Recognition of a Bacillus DinB family protein by a minibinder

The target was a DinB family protein from Bacillus, represented by this sequence: MNKDTVIQHYEHSIEWAKSLMEVTDEEWRRAIADGKWSTAEIIAHFVPWDEFILKARLKEFWNDRPLPQAPDVHKMNQQSAERARKEKKSETIGRFIAVRTELLQEMKKIEPSRWNEPFFIGRTKLTLLRYFQGLIEHDIHI

The starting design was a helical minibinder of 63 residues: MKRSDIEALTDEEAEDLFNDHPELFAELRRDLGGPIGIKVLVFVYLMSMSDEEFAEFVRKVEQ

The predicted pose of the binder on its target:
Amino acid sequence: MNKDTVIQHYEHSIEWAKSLMEVTDEEWRRAIADGKWSTAEIIAHFVPWDEFILKARLKEFWNDRPLPQAPDVHKMNQQSAERARKEKKSETIGRFIAVRTELLQEMKKIEPSRWNEPFFIGRTKLTLLRYFQGLIEHDIHI
Amino acid sequence: MKRSDIEALTDEEAEDLFNDHPELFAELRRDLGGPIGIKVLVFVYLMSMSDEEFAEFVRKVEQ
């Protein structure tokens, strides 16, 4: 895995989101399995997390200041799912594409050499490659 | 469990550790947030530990 592979994944996820405009509203809102989120809820939950990474983390990883604490995972996911249930399909997909496109543009600006430069979130030592590997693995599991 | 075993964890083993020991990973969850895959979370957290921290982690897991 390298920067180019991560960028390609994010590019493909944007194209995948665009293709979801063709899904029926019934399919968009149907749980993907019993007790699981719908496609709407899955797409929507990426938006606040992508925003958090973009606005609070990406430019701060190598700064001298402590990184901001992450939002509560359950609360943020619950709120995003609730919002998705109140939005039209096109609004949820539009927000995803807008935020993820901006995140991708900022990721591209980070020089390849920095993608292996270590930083800390709390006590946990990471690189950009490891951080985005974790995000990509989550995308695959959903 | 040894440090060399960390890279050999299967996805299922990492998920079992994470889910069976929520208190041991509470700091990690709070610090990293979502949406990060469990295997990578477990790997980077354990590899970030000092030798003393890792020994204590193993002792708690094996209780």
């Amino acid at each position: 895995m390298n920067k180019d592979t991560v960028i390609q994944h994010y590019e493909h996820s944007i194209e995948w989101a665009k293709s979801l405009m063709e899904v029926t509203d019934e399919e968009w809102r149907r749980a993907i399995a019993d007790g699981k989120w719908s496609t709407a809820e899955i797409i929507a939950h990426f938006v606040p997390w992508d925003e958090f990474i973009l606005k609070a983390r990406l430019k701060e990883f190598w700064n001298d200041r402590p990184l901001p604490q992450a939002p509560d995972v359950h609360k943020m996911n619950q709120q995003s799912a609730e919002r998705a249930r109140k939005e039209k399909k096109s609004e949820t997909i539009g927000r995803f594409i807008a935020v993820r496109t901006e995140l991708l543009q900022e990721m591209k600006k980070i020089e390849p050499s920095r993608w292996n430069e270590p930083f800390f979130i709390g006590r946990t030592k990471l690189t950009l490659l490891r951080y985005f590997q974790g995000l990509i693995e989550h995308d695959i599991h959903i | 469990m040894k440090r060399s075993d960390i890279e050999a964890l299967t996805d299922e083993e990492a998920e079992d550790l994470f889910n069976d020991h929520p208190e041991l990973f509470a700091e990690l969850r709070r610090d990293l947030g979502g949406p990060i895959g469990i295997k990578v979370l477990v790997f980077v957290y354990l590899m970030s530990m000092s030798d003393e921290e890792f020994a204590e982690f193993v002792r708690k897991v094996e209780q």

The site on the target combined helices, strands and loops. Its helices supplied the aromatic and aliphatic side chains of W49, Y131, L135 and H138, the backbone of G134, and the charges of R57, R130 and E137. Strand residues I121, T124, K125 and L126 flanked a turn formed by G122 and R123. All structures and changes in binding described here came from calculation, and none was checked by experiment.

In the starting binder, D31 and L32 of helix 3 hydrogen-bonded through their backbone to target R57. The following loop set P35, I36 and G37 against the target's helices, while helix 4 extended across to its strands. Binder residues E27 and E53 both formed salt bridges with target R123. Each variant was made from, and compared with, the working design, meaning the best binder up to that point.

The loop mutation P35M left predicted binding about the same. Proline had rested against target W49, L135 and H138. The methionine variant could not be placed reliably, so its contacts offered no explanation, and proline stayed.

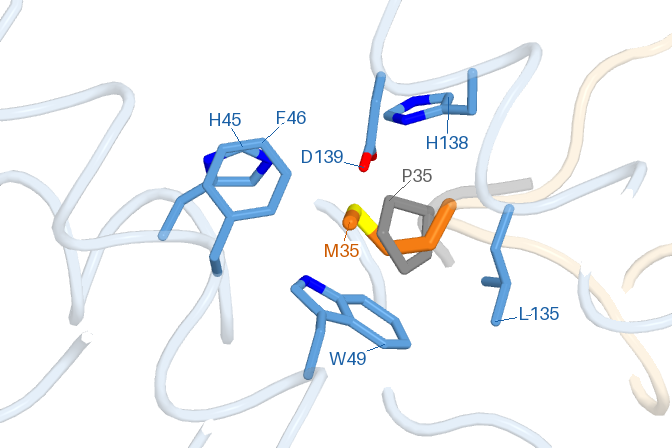
P35M is shown with the old side chain in gray, the new one in orange, and target residues including W49, L135 and H138 in blue. In every panel, a dashed line is a polar contact in that particular model; a bond that most other predictions lack is treated as absent in the text.

L32F, in helix 3, was predicted to boost binding. Leucine had touched target I121, whereas phenylalanine also reached T124 and L126 and kept the backbone hydrogen bond to R57. The larger ring probably covered the nonpolar surface of the strands more fully. This variant became the working design.

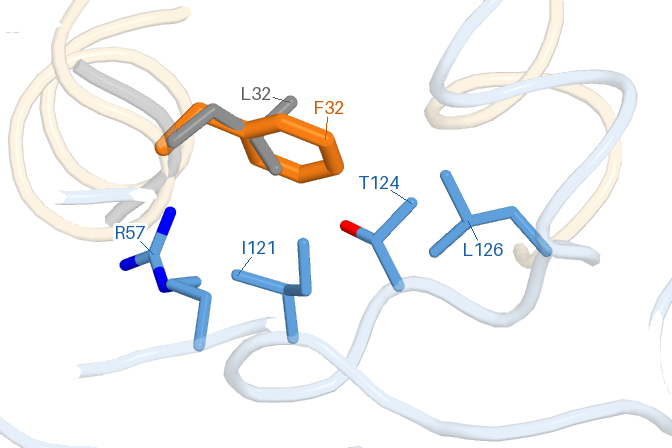
L32F is shown with target R57, I121, T124 and L126.

In helix 4, F43Q was favored by the calculation. Phenylalanine had lain against target R130, and glutamine formed a hydrogen bond with it instead. An amide oxygen is a good acceptor for arginine, which may have made it a better partner than the ring. The mutation was carried forward with L32F.

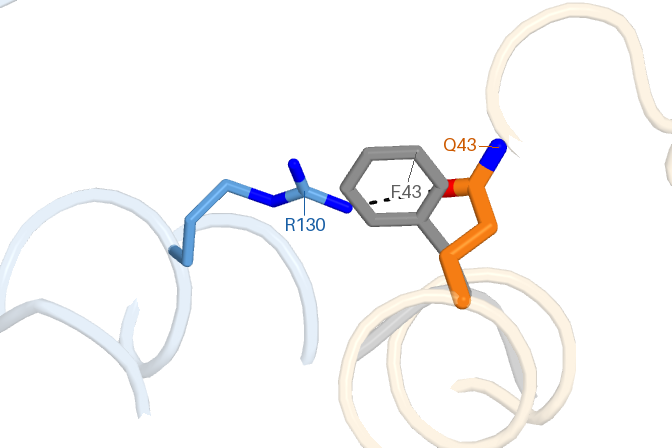
F43Q is shown beside target R130.

D31Y, in helix 3, gave a large predicted loss. Aspartate had touched target G122 while its backbone bonded to R57, but no dependable arrangement emerged with tyrosine. A bulky ring may have been hard to accommodate there, and aspartate was retained.

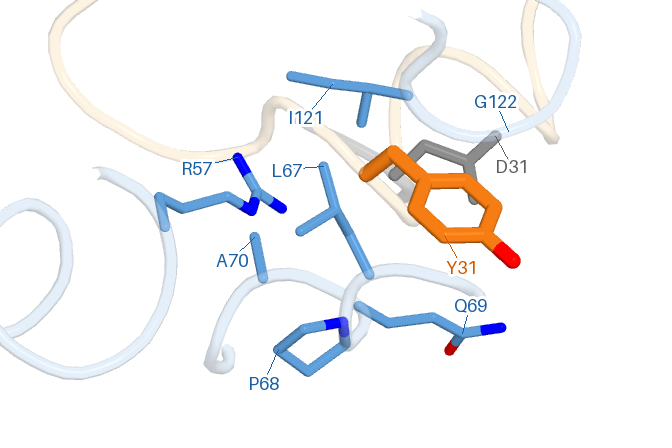
D31Y is shown with target R57, I121, G122 and the stretch from L67 to A70.

Together, D11R in helix 2 and G34N in the loop were computed to be strongly unfavorable. Binder D11 had sat near the like charge of target E137, and G34 had only grazed target W49 and V73. Reversing the charge might have been expected to help, but the modeled complex was too uncertain to interpret, and neither mutation could be singled out. Both were dropped.

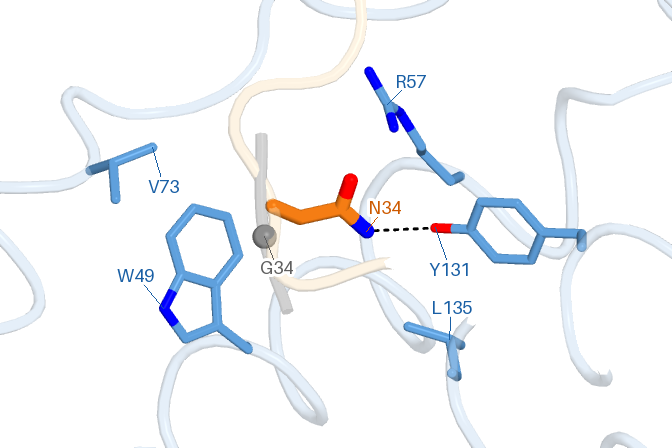
G34N is shown with target W49, R57, V73, Y131 and L135.

The pair F32V and P35Y was predicted to diminish binding greatly and was not kept. Valine preserved the backbone bond to target R57 but no longer reached L126. Tyrosine retained proline's neighbors, added contacts with target H45 and I53, and hydrogen-bonded to target D50 and R100. The smaller side chain at binder position 32, the burial of a large polar ring at 35, or both may have outweighed these additions.

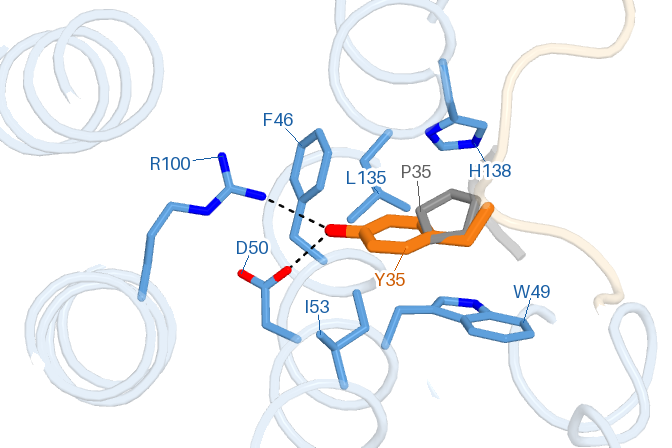
P35Y is shown among target residues including W49, D50, I53 and R100.

G37S, in the loop, was neutral in the calculation. Serine maintained glycine's backbone-to-backbone hydrogen bond with target G134 and leaned on G134 and E137, while binder K39 gained a salt bridge to target E137. There appeared to be room for a small side chain, but the extra contacts brought no clear advantage, and glycine remained.

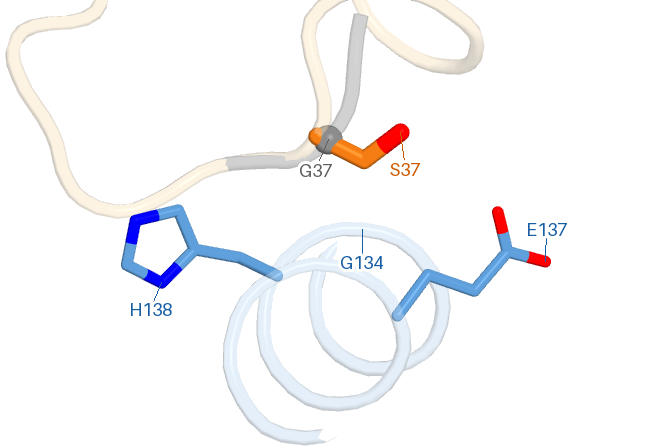
G37S is shown with target G134, E137 and H138.

The G34L variant underperformed by a wide margin in silico and was set aside. Like glycine, leucine only brushed target W49 and V73. Elsewhere, binder F32 lost its backbone bond to target R57, and binder E27 lost its close packing against target R123. This suggested that the loop relied on glycine's small size or conformational freedom to position the neighboring helix.

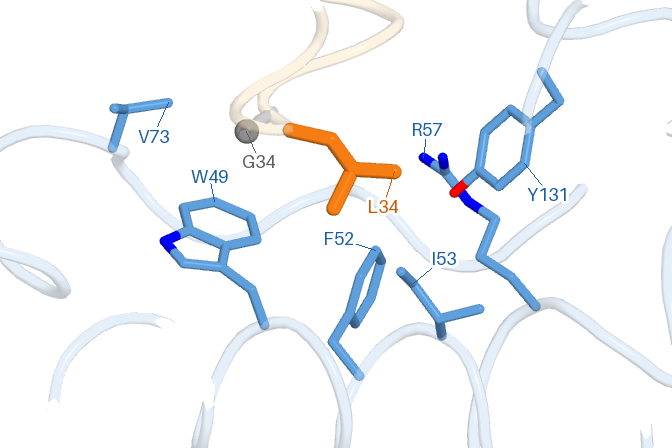
G34L is shown with target residues including W49, R57 and V73.

R30A in helix 3, combined with G34A, was strongly disfavored by the calculation. Both original residues had made only glancing contact. Binder A30 now formed a backbone hydrogen bond with target A70, and A34 settled against target W49 and V73. These gains did not explain the result, although it was consistent with a preference for glycine at position 34. Neither mutation was retained.

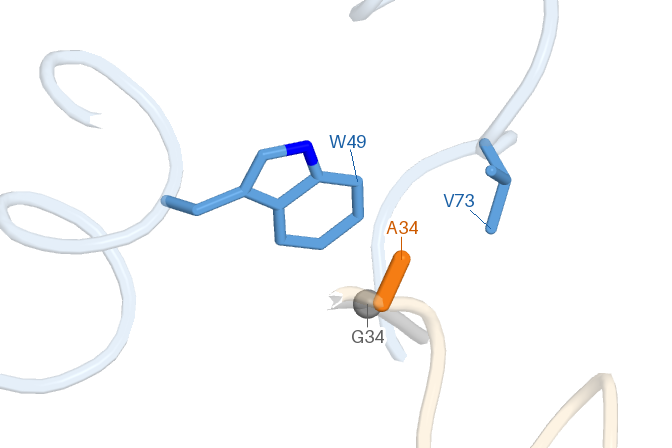
G34A is shown beside target W49 and V73.

D11L with the loop mutation G33I produced a large predicted loss. Leucine removed the like charge near target E137 and touched H141. Isoleucine, replacing a glycine that had scarcely met the target, bonded through its backbone to R57 and occupied target I121 and T124. Binder F32 shifted from those two residues toward target W49, F52 and A70, and binder D31 lost its bond to R57. Displacement of the ring was a plausible cause, though the mutations were not tested separately. The working design was unchanged.

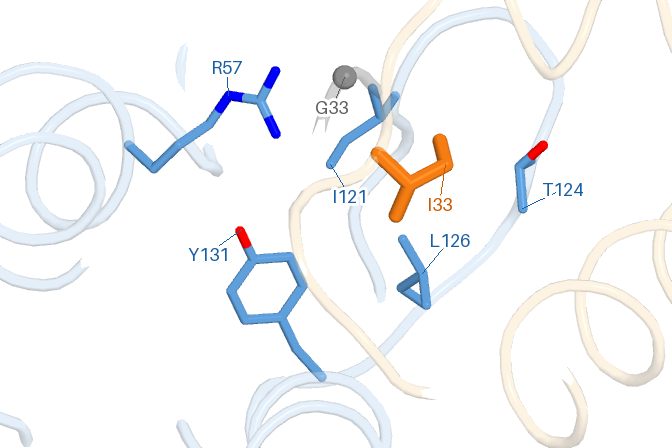
G33I is shown with target R57, I121, T124, L126 and Y131, with the old binder superimposed on the new pose.

Combining F32Y and Q43W was computed to be highly unfavorable. The variant had no trustworthy bound geometry and was discarded. It added a hydroxyl to the ring that had covered target I121, T124 and L126, and it removed the amide that had bonded to target R130. Either change could have been costly.

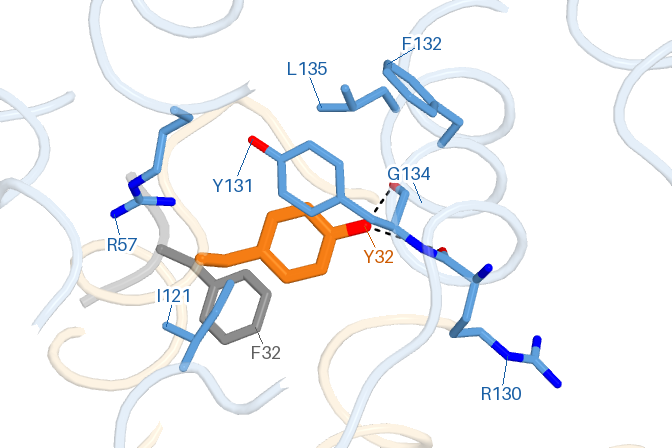
F32Y is shown with target residues including R57, I121 and Y131.

D11H, paired with E27Y in helix 3, was predicted to diminish binding. Histidine left behind the like-charge pairing with target E137 and met H141, but tyrosine found no stable partner in place of glutamate's salt bridge to target R123. The hydrogen bond from binder Q43 to target R130 also disappeared. These polar losses probably outweighed the contacts gained elsewhere, and the pair was not adopted.

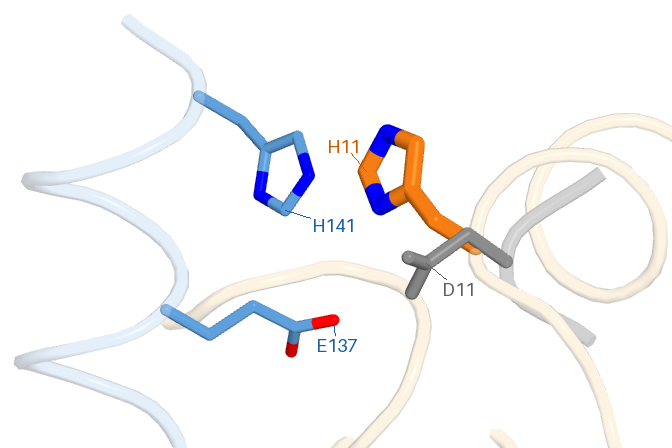
D11H is shown with target E137 and H141.

With I36F in the loop, computed binding was essentially unchanged. Phenylalanine lay against target Y131, G134 and L135, just as isoleucine had. This patch seemed to accept either hydrophobic shape, and isoleucine was kept.

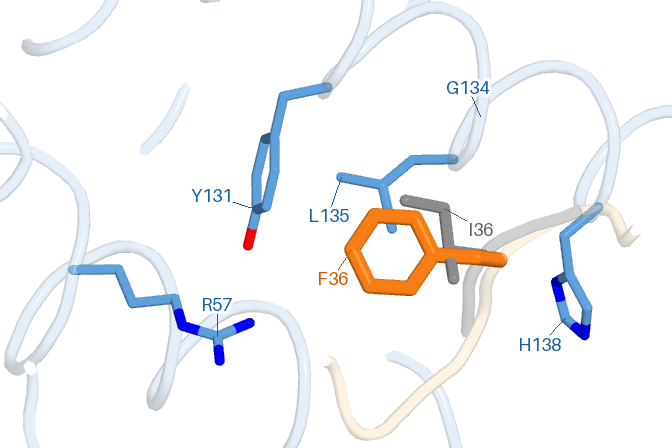
I36F is shown with target residues including Y131, G134 and L135.

M47V, in helix 4, made no appreciable difference in silico. Methionine had only skimmed target R130, and valine made no persistent contact with the target, suggesting that the position contributed little. The working design kept methionine.

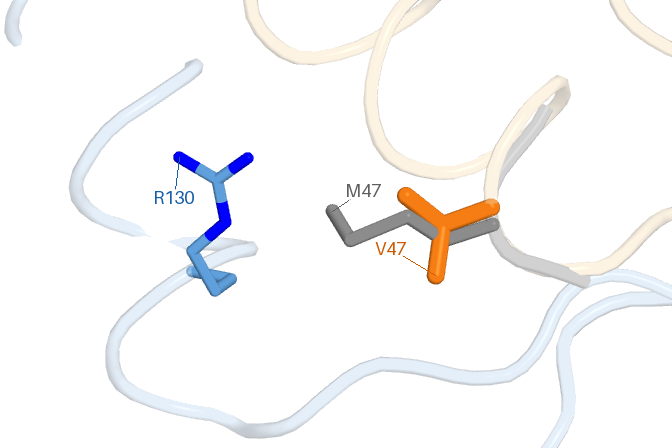
M47V is shown near target R130.

D31F together with E53R in helix 5 was heavily disfavored by the calculation. The mutations put a ring in place of the aspartate beside target G122 and replaced a salt-bridge partner of target R123 with a positive charge. Crowding and repulsion were both possible, but the binder's placement was too uncertain to show either. The variant was rejected.

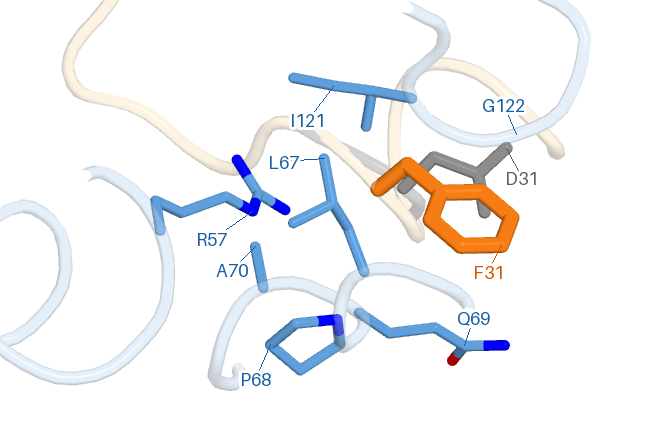
D31F is shown with target R57, I121, G122 and residues L67 to A70.

L28P in helix 3, together with E53D, yielded a predicted gain. Proline, like leucine, made only marginal contact with target T124, and the shorter aspartate preserved the salt bridge to target R123. Target Y131 now met binder F32 instead of I36, and binder E27 kept its salt bridge to R123 but lost its packing there. Proline often distorts a helix, so a subtle repositioning may have helped, but neither mutation could be credited alone. Both entered the working design.

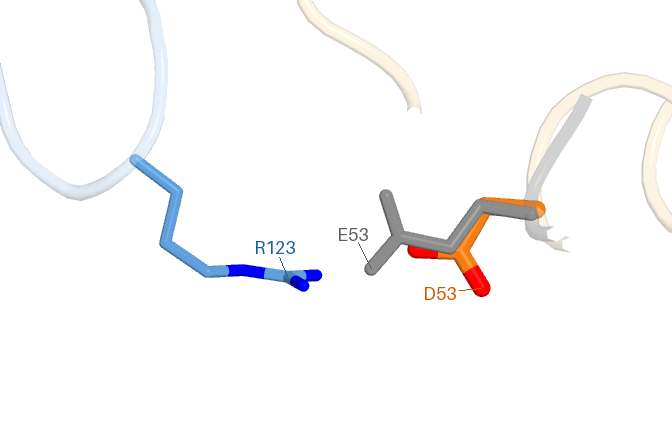
E53D is shown beside target R123.

On this new background, D31Y underperformed in silico. Tyrosine kept aspartate's backbone bond to target R57 and its contacts with I121 and G122, and also reached target P68 and Q69. However, binder E27 exchanged its salt bridge with target R123 for packing and a hydrogen bond to that residue's backbone. Binder F32 lost its bond to target R57, and binder P35 parted from target H138. The ring apparently fitted at the expense of neighboring interactions, so aspartate stayed.

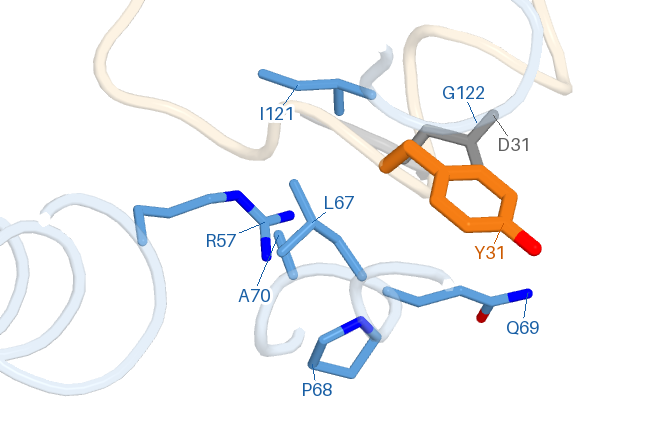
D31Y is shown with target residues including R57, P68, Q69, I121 and G122.

The best design overall carried L28P, L32F, F43Q and E53D. It had a confidently modeled interface and was predicted to bind far better than the start. Its sequence was: MKRSDIEALTDEEAEDLFNDHPELFAEPRRDFGGPIGIKVLVQVYLMSMSDEDFAEFVRKVEQ

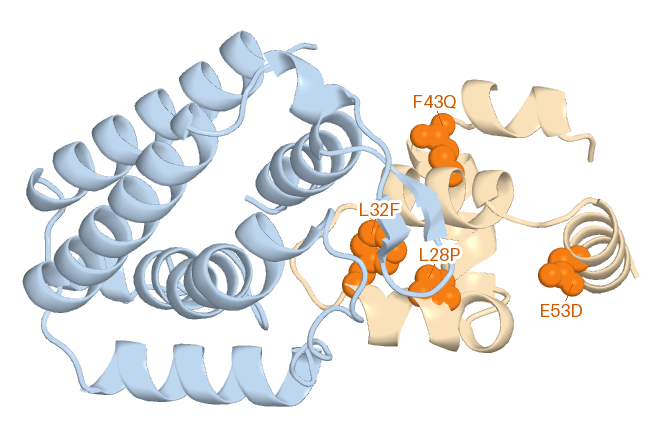
The whole final complex is shown with the target in pale blue, the binder in pale orange, and the side chains that differ from the start as orange spheres.

For this target, the predictions favored a hydrophobic center bordered by matched polar groups. Phenylalanine at binder position 32 covered target I121, T124, L126 and Y131, while binder P35, I36, V40 and V44 supplied further nonpolar contact. Backbone hydrogen bonds joined binder positions 31 and 32 to target R57, and position 37 to target G134. Around them, the preferred design offered glutamine at 43 to target R130, serine at 48 to the backbone of target K125, and acidic side chains at 27 and 53 to target R123. Proline at 28 and aspartate at 53 were favored as a pair.

The calculations tolerated methionine at binder position 35, phenylalanine at 36, serine at 37 and valine at 47 without rewarding them. They argued against an aromatic ring at 31 and against replacing glycine at 34. On the less direct evidence of paired mutations, they also favored keeping glycine at 33, phenylalanine at 32 and both acidic partners of target R123, and avoiding tyrosine at 35. Added contacts alone were a poor guide to predicted binding, especially when they displaced existing hydrogen bonds or salt bridges.